Client: Which surface of the target does this antibody Fv cover? The target is HxsD, a bacterial His-Xaa-Ser system protein.

Target sequence: MLERVISFDPAAYSLETIQRAAYRYIDKFSIGFNVKEASIDCILQFDKEVDDLDGVIQDFRKEVLDQHLRARIAKETESIRHLILAHAFSRTGLV

Starting design: VH: QVQLVQSGAEVKKPGASVKVSCKAFGYGVDSLLIHWVRQAPGQGLEWVGWIALKSGRTNYAQKFQGRVTMTRDTSISTAYMELSRLRSDDTAVYYCARFDPDILAADIWGQGTMVTVSS VL: DIQMTQSPSSVSASVGDRVTIACRASESIVSLLNWYQQRPGKAPQLLIYAASNLHSGVPSRFSGSGSGTDFTLTINSLQPEDFATYYCQQTQSFSTTFGGGTKLEIK

Predicted structure:
Amino acid sequence: MLERVISFDPAAYSLETIQRAAYRYIDKFSIGFNVKEASIDCILQFDKEVDDLDGVIQDFRKEVLDQHLRARIAKETESIRHLILAHAFSRTGLV
Amino acid sequence: QVQLVQSGAEVKKPGASVKVSCKAFGYGVDSLLIHWVRQAPGQGLEWVGWIALKSGRTNYAQKFQGRVTMTRDTSISTAYMELSRLRSDDTAVYYCARFDPDILAADIWGQGTMVTVSS
Amino acid sequence: DIQMTQSPSSVSASVGDRVTIACRASESIVSLLNWYQQRPGKAPQLLIYAASNLHSGVPSRFSGSGSGTDFTLTINSLQPEDFATYYCQQTQSFSTTFGGGTKLEIK
Repeated sequence: MLERVISFDPAAYSLETIQRAAYRYIDKFSIGFNVKEASIDCILQFDKEVDDLDGVIQDFRKEVLDQHLRARIAKETESIRHLILAHAFSRTGLV
Repeated sequence: QVQLVQSGAEVKKPGASVKVSCKAFGYGVDSLLIHWVRQAPGQGLEWVGWIALKSGRTNYAQKFQGRVTMTRDTSISTAYMELSRLRSDDTAVYYCARFDPDILAADIWGQGTMVTVSS
Repeated sequence: DIQMTQSPSSVSASVGDRVTIACRASESIVSLLNWYQQRPGKAPQLLIYAASNLHSGVPSRFSGSGSGTDFTLTINSLQPEDFATYYCQQTQSFSTTFGGGTKLEIK
């Protein structure tokens, strides 16, 4: 079993965002967290040797960023989504 | 959209094994994360473990290490949970549930499988 | 393993009442806590995920709050269909755990 520790700044990334990314890698590694005031430490455990271990870790870091950006975009467009849903309801009839 | 259908009730003697199935229907079911959760009569929910259908990777609760084996058949999108060396306190309803990584919660549950262990 | 403690273990209330159910984690789970409702003889159903987000189709009388180790589920105006057992669940670990449950009974 191989273990690697990587860290994220909790001011930049929420644990929820990191977990969403982590679950997309459930087939590659297991993950544990040590949440501190200034750091979220991710303990990655690989069941067997993985080709390009560093590449998998870099892909995970990219997924954390992608999940963060998705969350930001969803929050910033929330009012537009509410208008779209209101329009869709008006087209489905009198309620 | 996704539906989980479990195998029927089982009656077993102490020391036997039981294997419960959970078949997934719908789109995207070949990559589900399936949790197994049991509930003894009159008791709360107890997590048994999960299996990732795509890879077959598993994670078991410490209490069940060495007695539980989770497998899958990718051709029919079915997860299995096998519990060995059954005891009377293994009598429970066994649920499978889909864990949605977008919300980090089990949002779709099977109907449950009653397993009764009695002499 | 992260231990989840629910209180009270049971509560009696009337239709129209406001009920609060507590869940405490043995270590910080930040906001990675879910609430499930289980009616007698039925599978659990998701109510709230990530401490405070209502799952699709859940009535607005349900709300969740808290972070760190202390969480609450609030039902503002009990309806007859709300008499059920409620479970919290942490998902901070891949080895998830449930609270012991709170049974909500009609007074």

Consultant: It covers a helical face, from L15 to D27, and the adjoining loop and strand. VH gathers around target Y23, I26 and D27, while VL meets L15, Q19 and the strand. Binder residues carry a VH or VL label, and numbering runs sequentially along each chain. The structures and their effects on binding are computed, so treat them as plausible estimates rather than measurements.

Client: What does VL Q92L, in CDR-L3, do?

Consultant: It is predicted to improve binding and becomes the working design. Like glutamine, leucine rests against target L15 and hydrogen bonds to Q19 through its backbone, but it also reaches F33. Bridging two hydrophobic side chains probably outweighs the packing lost elsewhere.

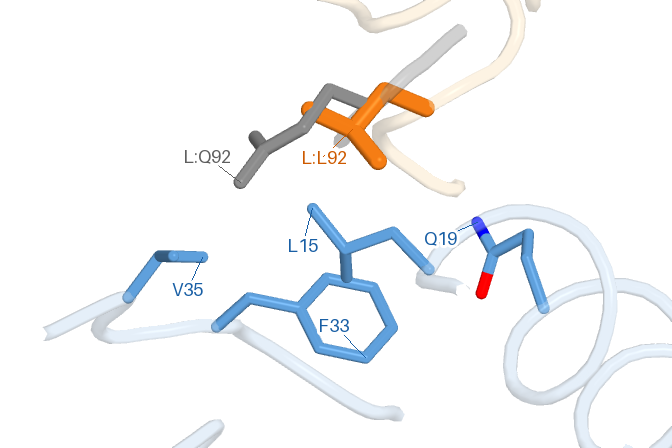
VL Q92L, with the old side chain gray, the new one orange, and target L15, Q19, F33 and V35 blue. In every panel, a dashed line is a polar contact in that particular model; the description keeps to bonds found in a majority of the models.

Client: How about VH D102E in CDR-H3 with VL L32D in CDR-L1?

Consultant: That variant ranks far lower and is dropped. VH D102 forms a salt bridge with target R24, and VL L32 lies against E16 and Q19. The changed binder cannot be placed reliably, so its contacts are unknown. A carboxylate near target E16 might be repelled, but either change could be responsible.

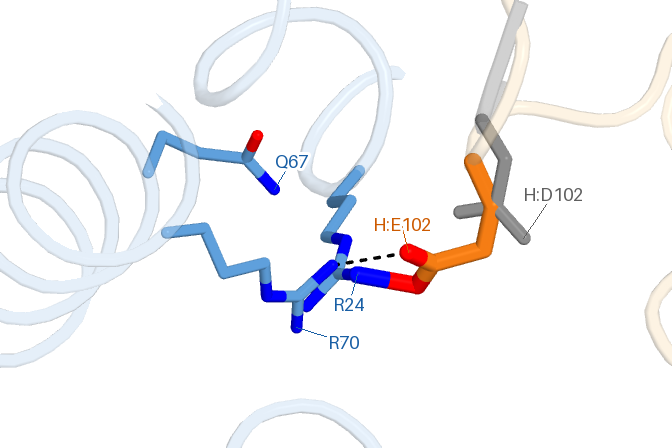
VH D102E with target R24, Q67 and R70.

Client: And VL T91V with VL F94W, both in CDR-L3?

Consultant: The pair outperforms the working design in silico, and both are kept. Valine preserves threonine's backbone hydrogen bond to target Q19. Tryptophan covers target A22, Y23, I26, S30 and I31 as phenylalanine does, and adds hydrogen bonds to Q19 and Y23. A large ring with a polar NH plausibly suits this partly polar patch, though this variant cannot divide the credit.

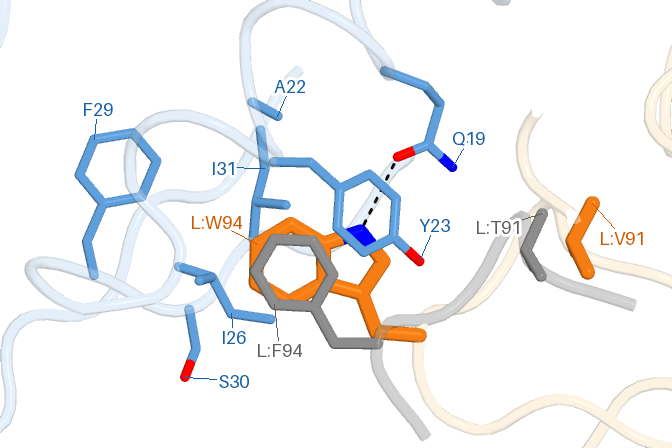
VL T91V and F94W with target Q19, A22, Y23, I26, S30 and I31.

Client: What happens with VH D102L and L104Y in CDR-H3?

Consultant: They are predicted to impair binding severely, so neither stays. Beforehand, the VH D102 backbone bonds to target R20, and VH L104 sits against Q19 and Y23. No trustworthy arrangement emerges afterward. Tyrosine may be too bulky against the helix, or losing the aspartate may matter.

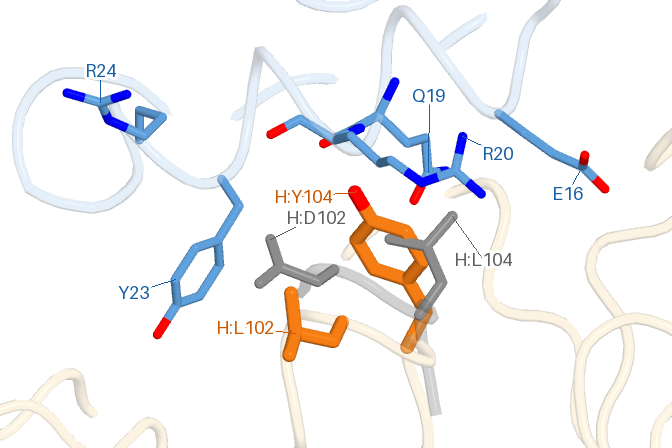
VH D102L and L104Y with target E16, Q19, R20, Y23 and R24.

Client: What about VH A52R, in CDR-H2?

Consultant: It ranks about level, and alanine stays. Where alanine only grazes target I26 and D27, arginine leans on I26 and forms a salt bridge with D27. However, nearby VH R57 loses its packing against target D27 and F29 and its salt bridge to D47, so the gains and losses may cancel.

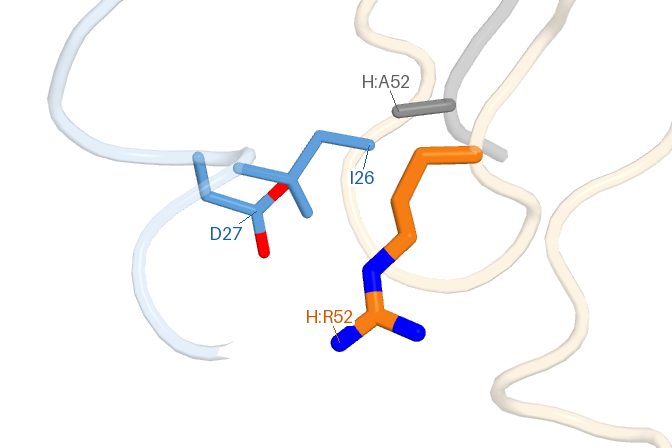
VH A52R beside target I26 and D27.

Client: And VH A52Y together with VL V30G in CDR-L1?

Consultant: This variant ranks higher and becomes the working design. Tyrosine lies against target I26 and D27, which alanine hardly reaches, and VH R57 shifts its packing from D27 and F29 to I26. Glycine gives up most of valine's contact with target L15. The added aromatic surface is a tempting explanation, but the glycine could also matter, perhaps through loop shape.

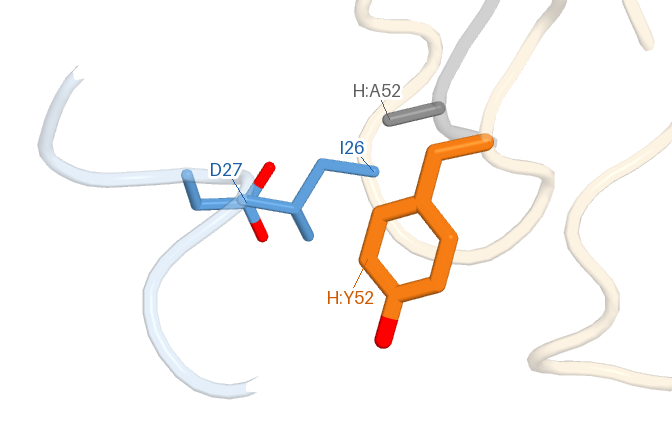
VH A52Y beside target I26 and D27.

Client: How does VH Y52D fare?

Consultant: Predicted binding is essentially unchanged, and tyrosine is retained. Aspartate still touches target I26 but leaves D27, and VH S55 loses its hydrogen bond to D27. Since even an acid is tolerated near that acidic residue, the tyrosine ring seems dispensable.

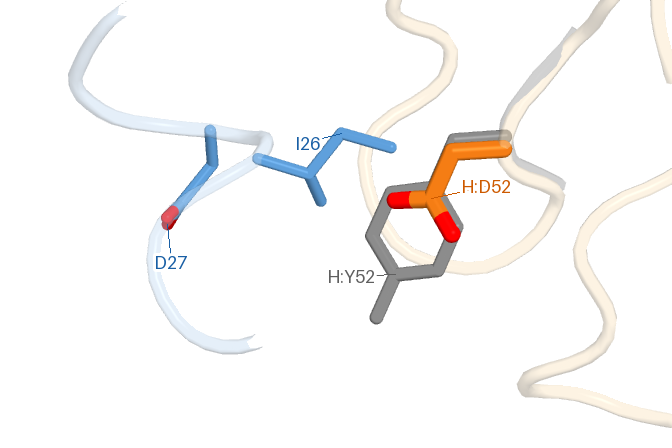
VH Y52D beside target I26 and D27.

Client: What of VL L92Q with VL W94F?

Consultant: Together they underperform by a wide margin in silico and are discarded. Glutamine keeps target F33 and the backbone bond to Q19 but loses L15. Phenylalanine lacks tryptophan's hydrogen bonds to target Q19 and Y23, and its contact with I26. CDR-L3 probably loosens at both places, although their shares are unclear here.

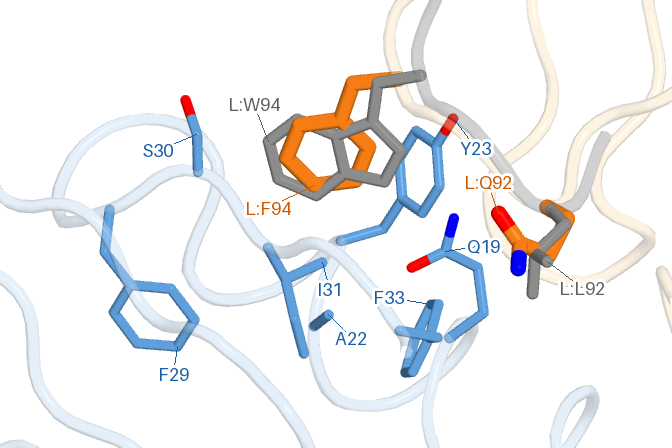
VL L92Q and W94F with target Q19, A22, Y23, I31 and F33.

Client: And VH Y52P with VL L92I?

Consultant: The variant ranks lower, so the working design stands. Proline holds on to target I26 but not D27. Isoleucine keeps the backbone bond to target Q19 yet loses both L15 and F33, suggesting that shape matters as well as hydrophobicity. Proline could also strain CDR-H2, so the cause is unresolved.

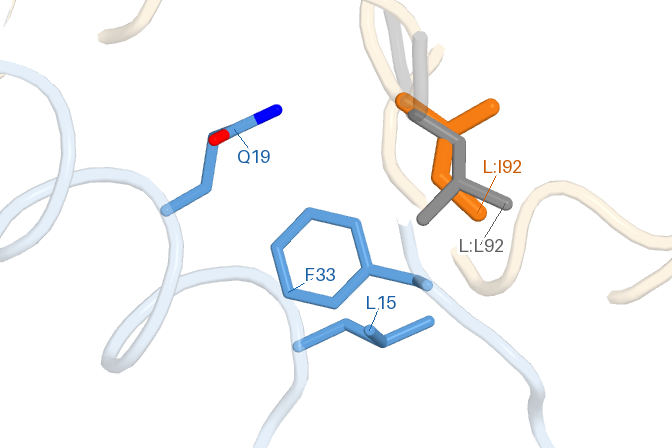
VL L92I with target L15, Q19 and F33.

Client: What does VL W94F do alone?

Consultant: It is predicted to impair binding, and tryptophan stays. Phenylalanine covers much of the same patch, but the hydrogen bonds to target Q19 and Y23 and the I26 contact disappear, as does the bond from VH S55 to D27. This isolates a contribution from tryptophan. The drop is milder than with VL L92Q included, which also supports leucine there.

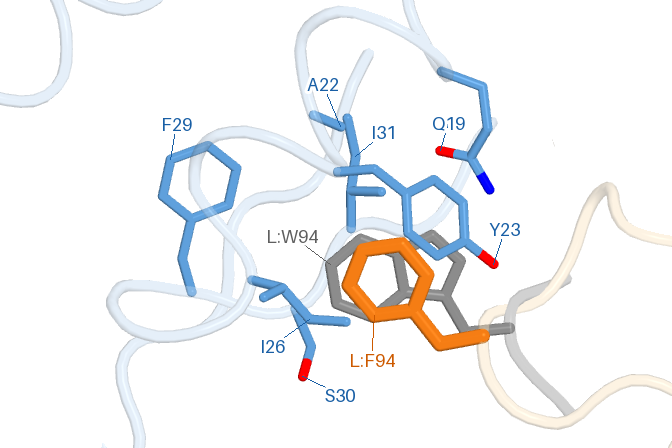
VL W94F with target Q19, A22, Y23, I26, S30 and I31.

Client: How about VL L92R?

Consultant: It performs about equally in silico, so leucine remains. Arginine loses target L15 but keeps the Q19 backbone bond, lies along F33 and hydrogen bonds to the F33 backbone. Meanwhile, VL W94 gains contact with target F29 and loses its bond to Y23. Arginine's long chain and polar tip apparently offer another way to hold the strand.

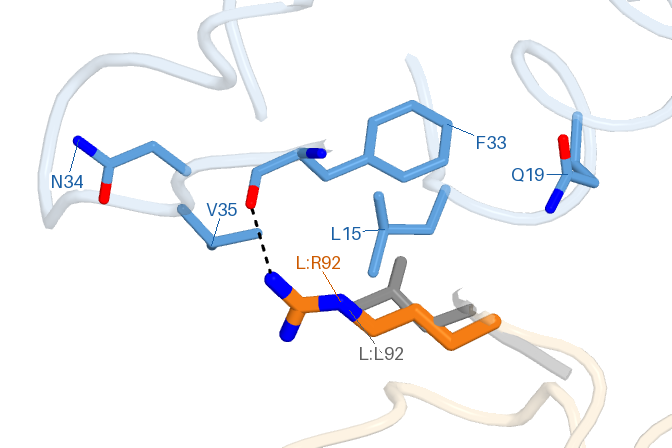
VL L92R with target L15, Q19, F33, N34 and V35.

Client: What comes of VH D102W with VH L104D?

Consultant: They rank lower and are set aside. Tryptophan gains packing and a backbone hydrogen bond at target R20, which VH D102 only brushes. But VH L104 spans target E16, Q19, R20 and Y23, whereas its replacement scarcely reaches Q19. VH F99 also leaves target Y23, and the CDR-L3 hydrogen bonds rearrange. Putting a short acid near target E16 in place of leucine is the likelier cost, though it is not isolated.

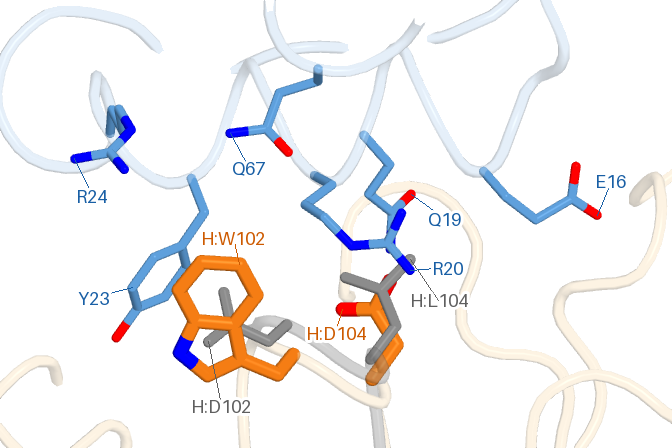
VH D102W and L104D with target E16, Q19, R20, Y23 and R24.

Client: And VL L92N?

Consultant: It underperforms in silico and is not adopted. The backbone bond to target Q19 survives, but packing against L15 and F33 is gone. Asparagine seems too polar to stand in for leucine and too short to reach the strand as arginine does.

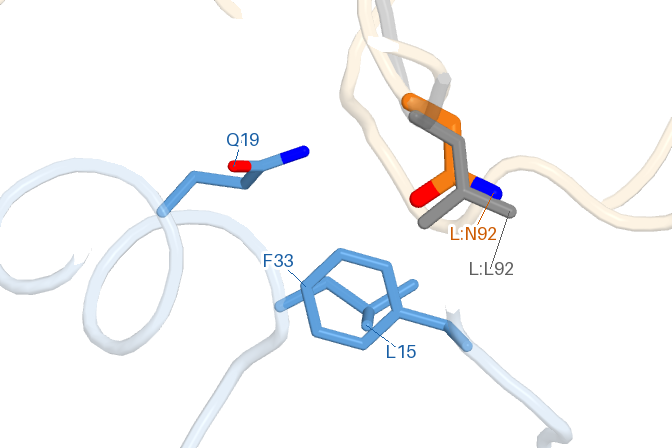
VL L92N with target L15, Q19 and F33.

Client: What about VH Y52V with VL W94F?

Consultant: The combination is predicted to impair binding, and neither change is kept. Valine makes only glancing contact with target I26 and D27, where tyrosine packs. Phenylalanine keeps I26 this time but again lacks the bonds to Q19 and Y23. VH D102 regains its salt bridge to target R24, evidently without compensating. Losing tryptophan could explain the result by itself.

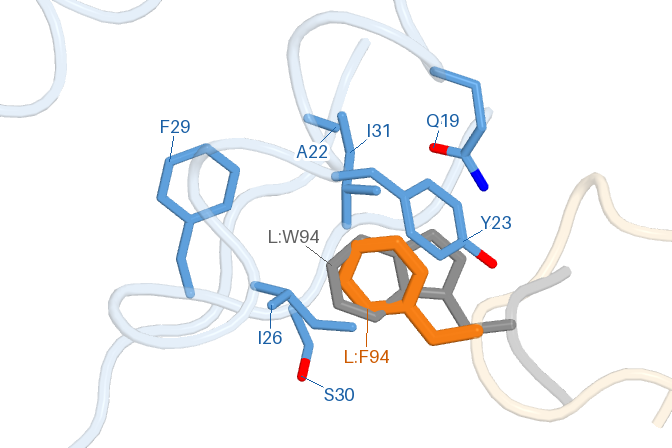
VL W94F among target Q19, A22, Y23, I26, F29 and I31.

Client: And VL V91T with VL W94F?

Consultant: This ranks lower, leaving the working design as it is. Threonine makes the same backbone bond to target Q19 as valine. Phenylalanine covers tryptophan's patch without its hydrogen bonds, and VH S55 loses its bond to target D27. The result resembles VL W94F alone, so there is no clear sign that valine matters.

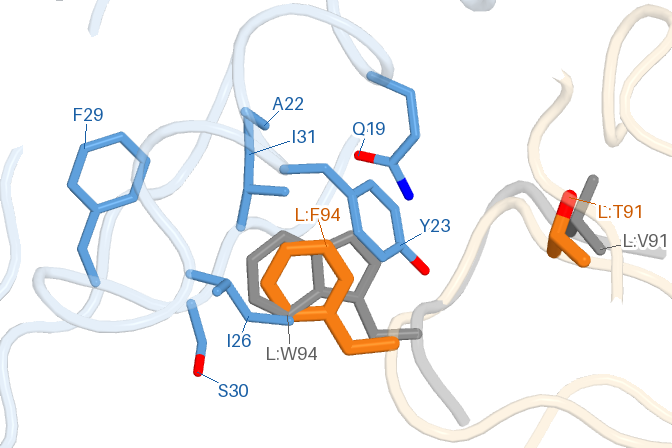
VL V91T and W94F with target Q19, A22, Y23, I26, S30 and I31.

Client: Which design is best overall?

Consultant: The one carrying VH A52Y and VL V30G, T91V, Q92L and F94W. It ranks far higher than the start, and its interface is predicted with confidence.

Final design: VH: QVQLVQSGAEVKKPGASVKVSCKAFGYGVDSLLIHWVRQAPGQGLEWVGWIYLKSGRTNYAQKFQGRVTMTRDTSISTAYMELSRLRSDDTAVYYCARFDPDILAADIWGQGTMVTVSS VL: DIQMTQSPSSVSASVGDRVTIACRASESIGSLLNWYQQRPGKAPQLLIYAASNLHSGVPSRFSGSGSGTDFTLTINSLQPEDFATYYCQQVLSWSTTFGGGTKLEIK

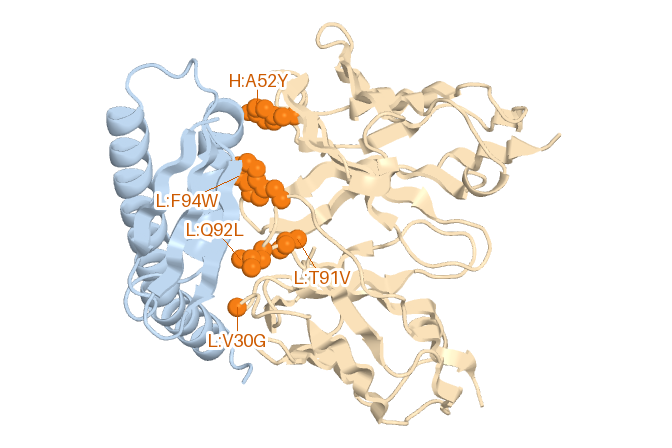
The whole final complex, target pale blue and binder pale orange, with side chains that differ from the start as orange spheres.

Client: So what does this target want from a binder?

Consultant: The predictions favor a CDR-L3 that spans helix and strand. At VL 94 they prefer tryptophan, covering target A22, Y23, I26, S30 and I31 while hydrogen bonding to Q19 and Y23. At VL 92 they favor a side chain that reaches target F33 and adds another hold, as leucine does on L15 or arginine on the F33 backbone. The backbones of VL 91 and 92 engage target Q19.

On the VH side, the modelled interface keeps L104 against the helix, with VH L33, W50, F99 and P101 giving hydrophobic cover to target Y23 and I26. VH S55 and R57 supply hydrogen bonds around target D27. VH 52 appears tolerant of quite different side chains.

The predictions argue against phenylalanine at VL 94 and glutamine or asparagine at VL 92. On weaker evidence from paired changes, they also discourage isoleucine at VL 92, aspartate at VL 32, and tyrosine or aspartate at VH 104.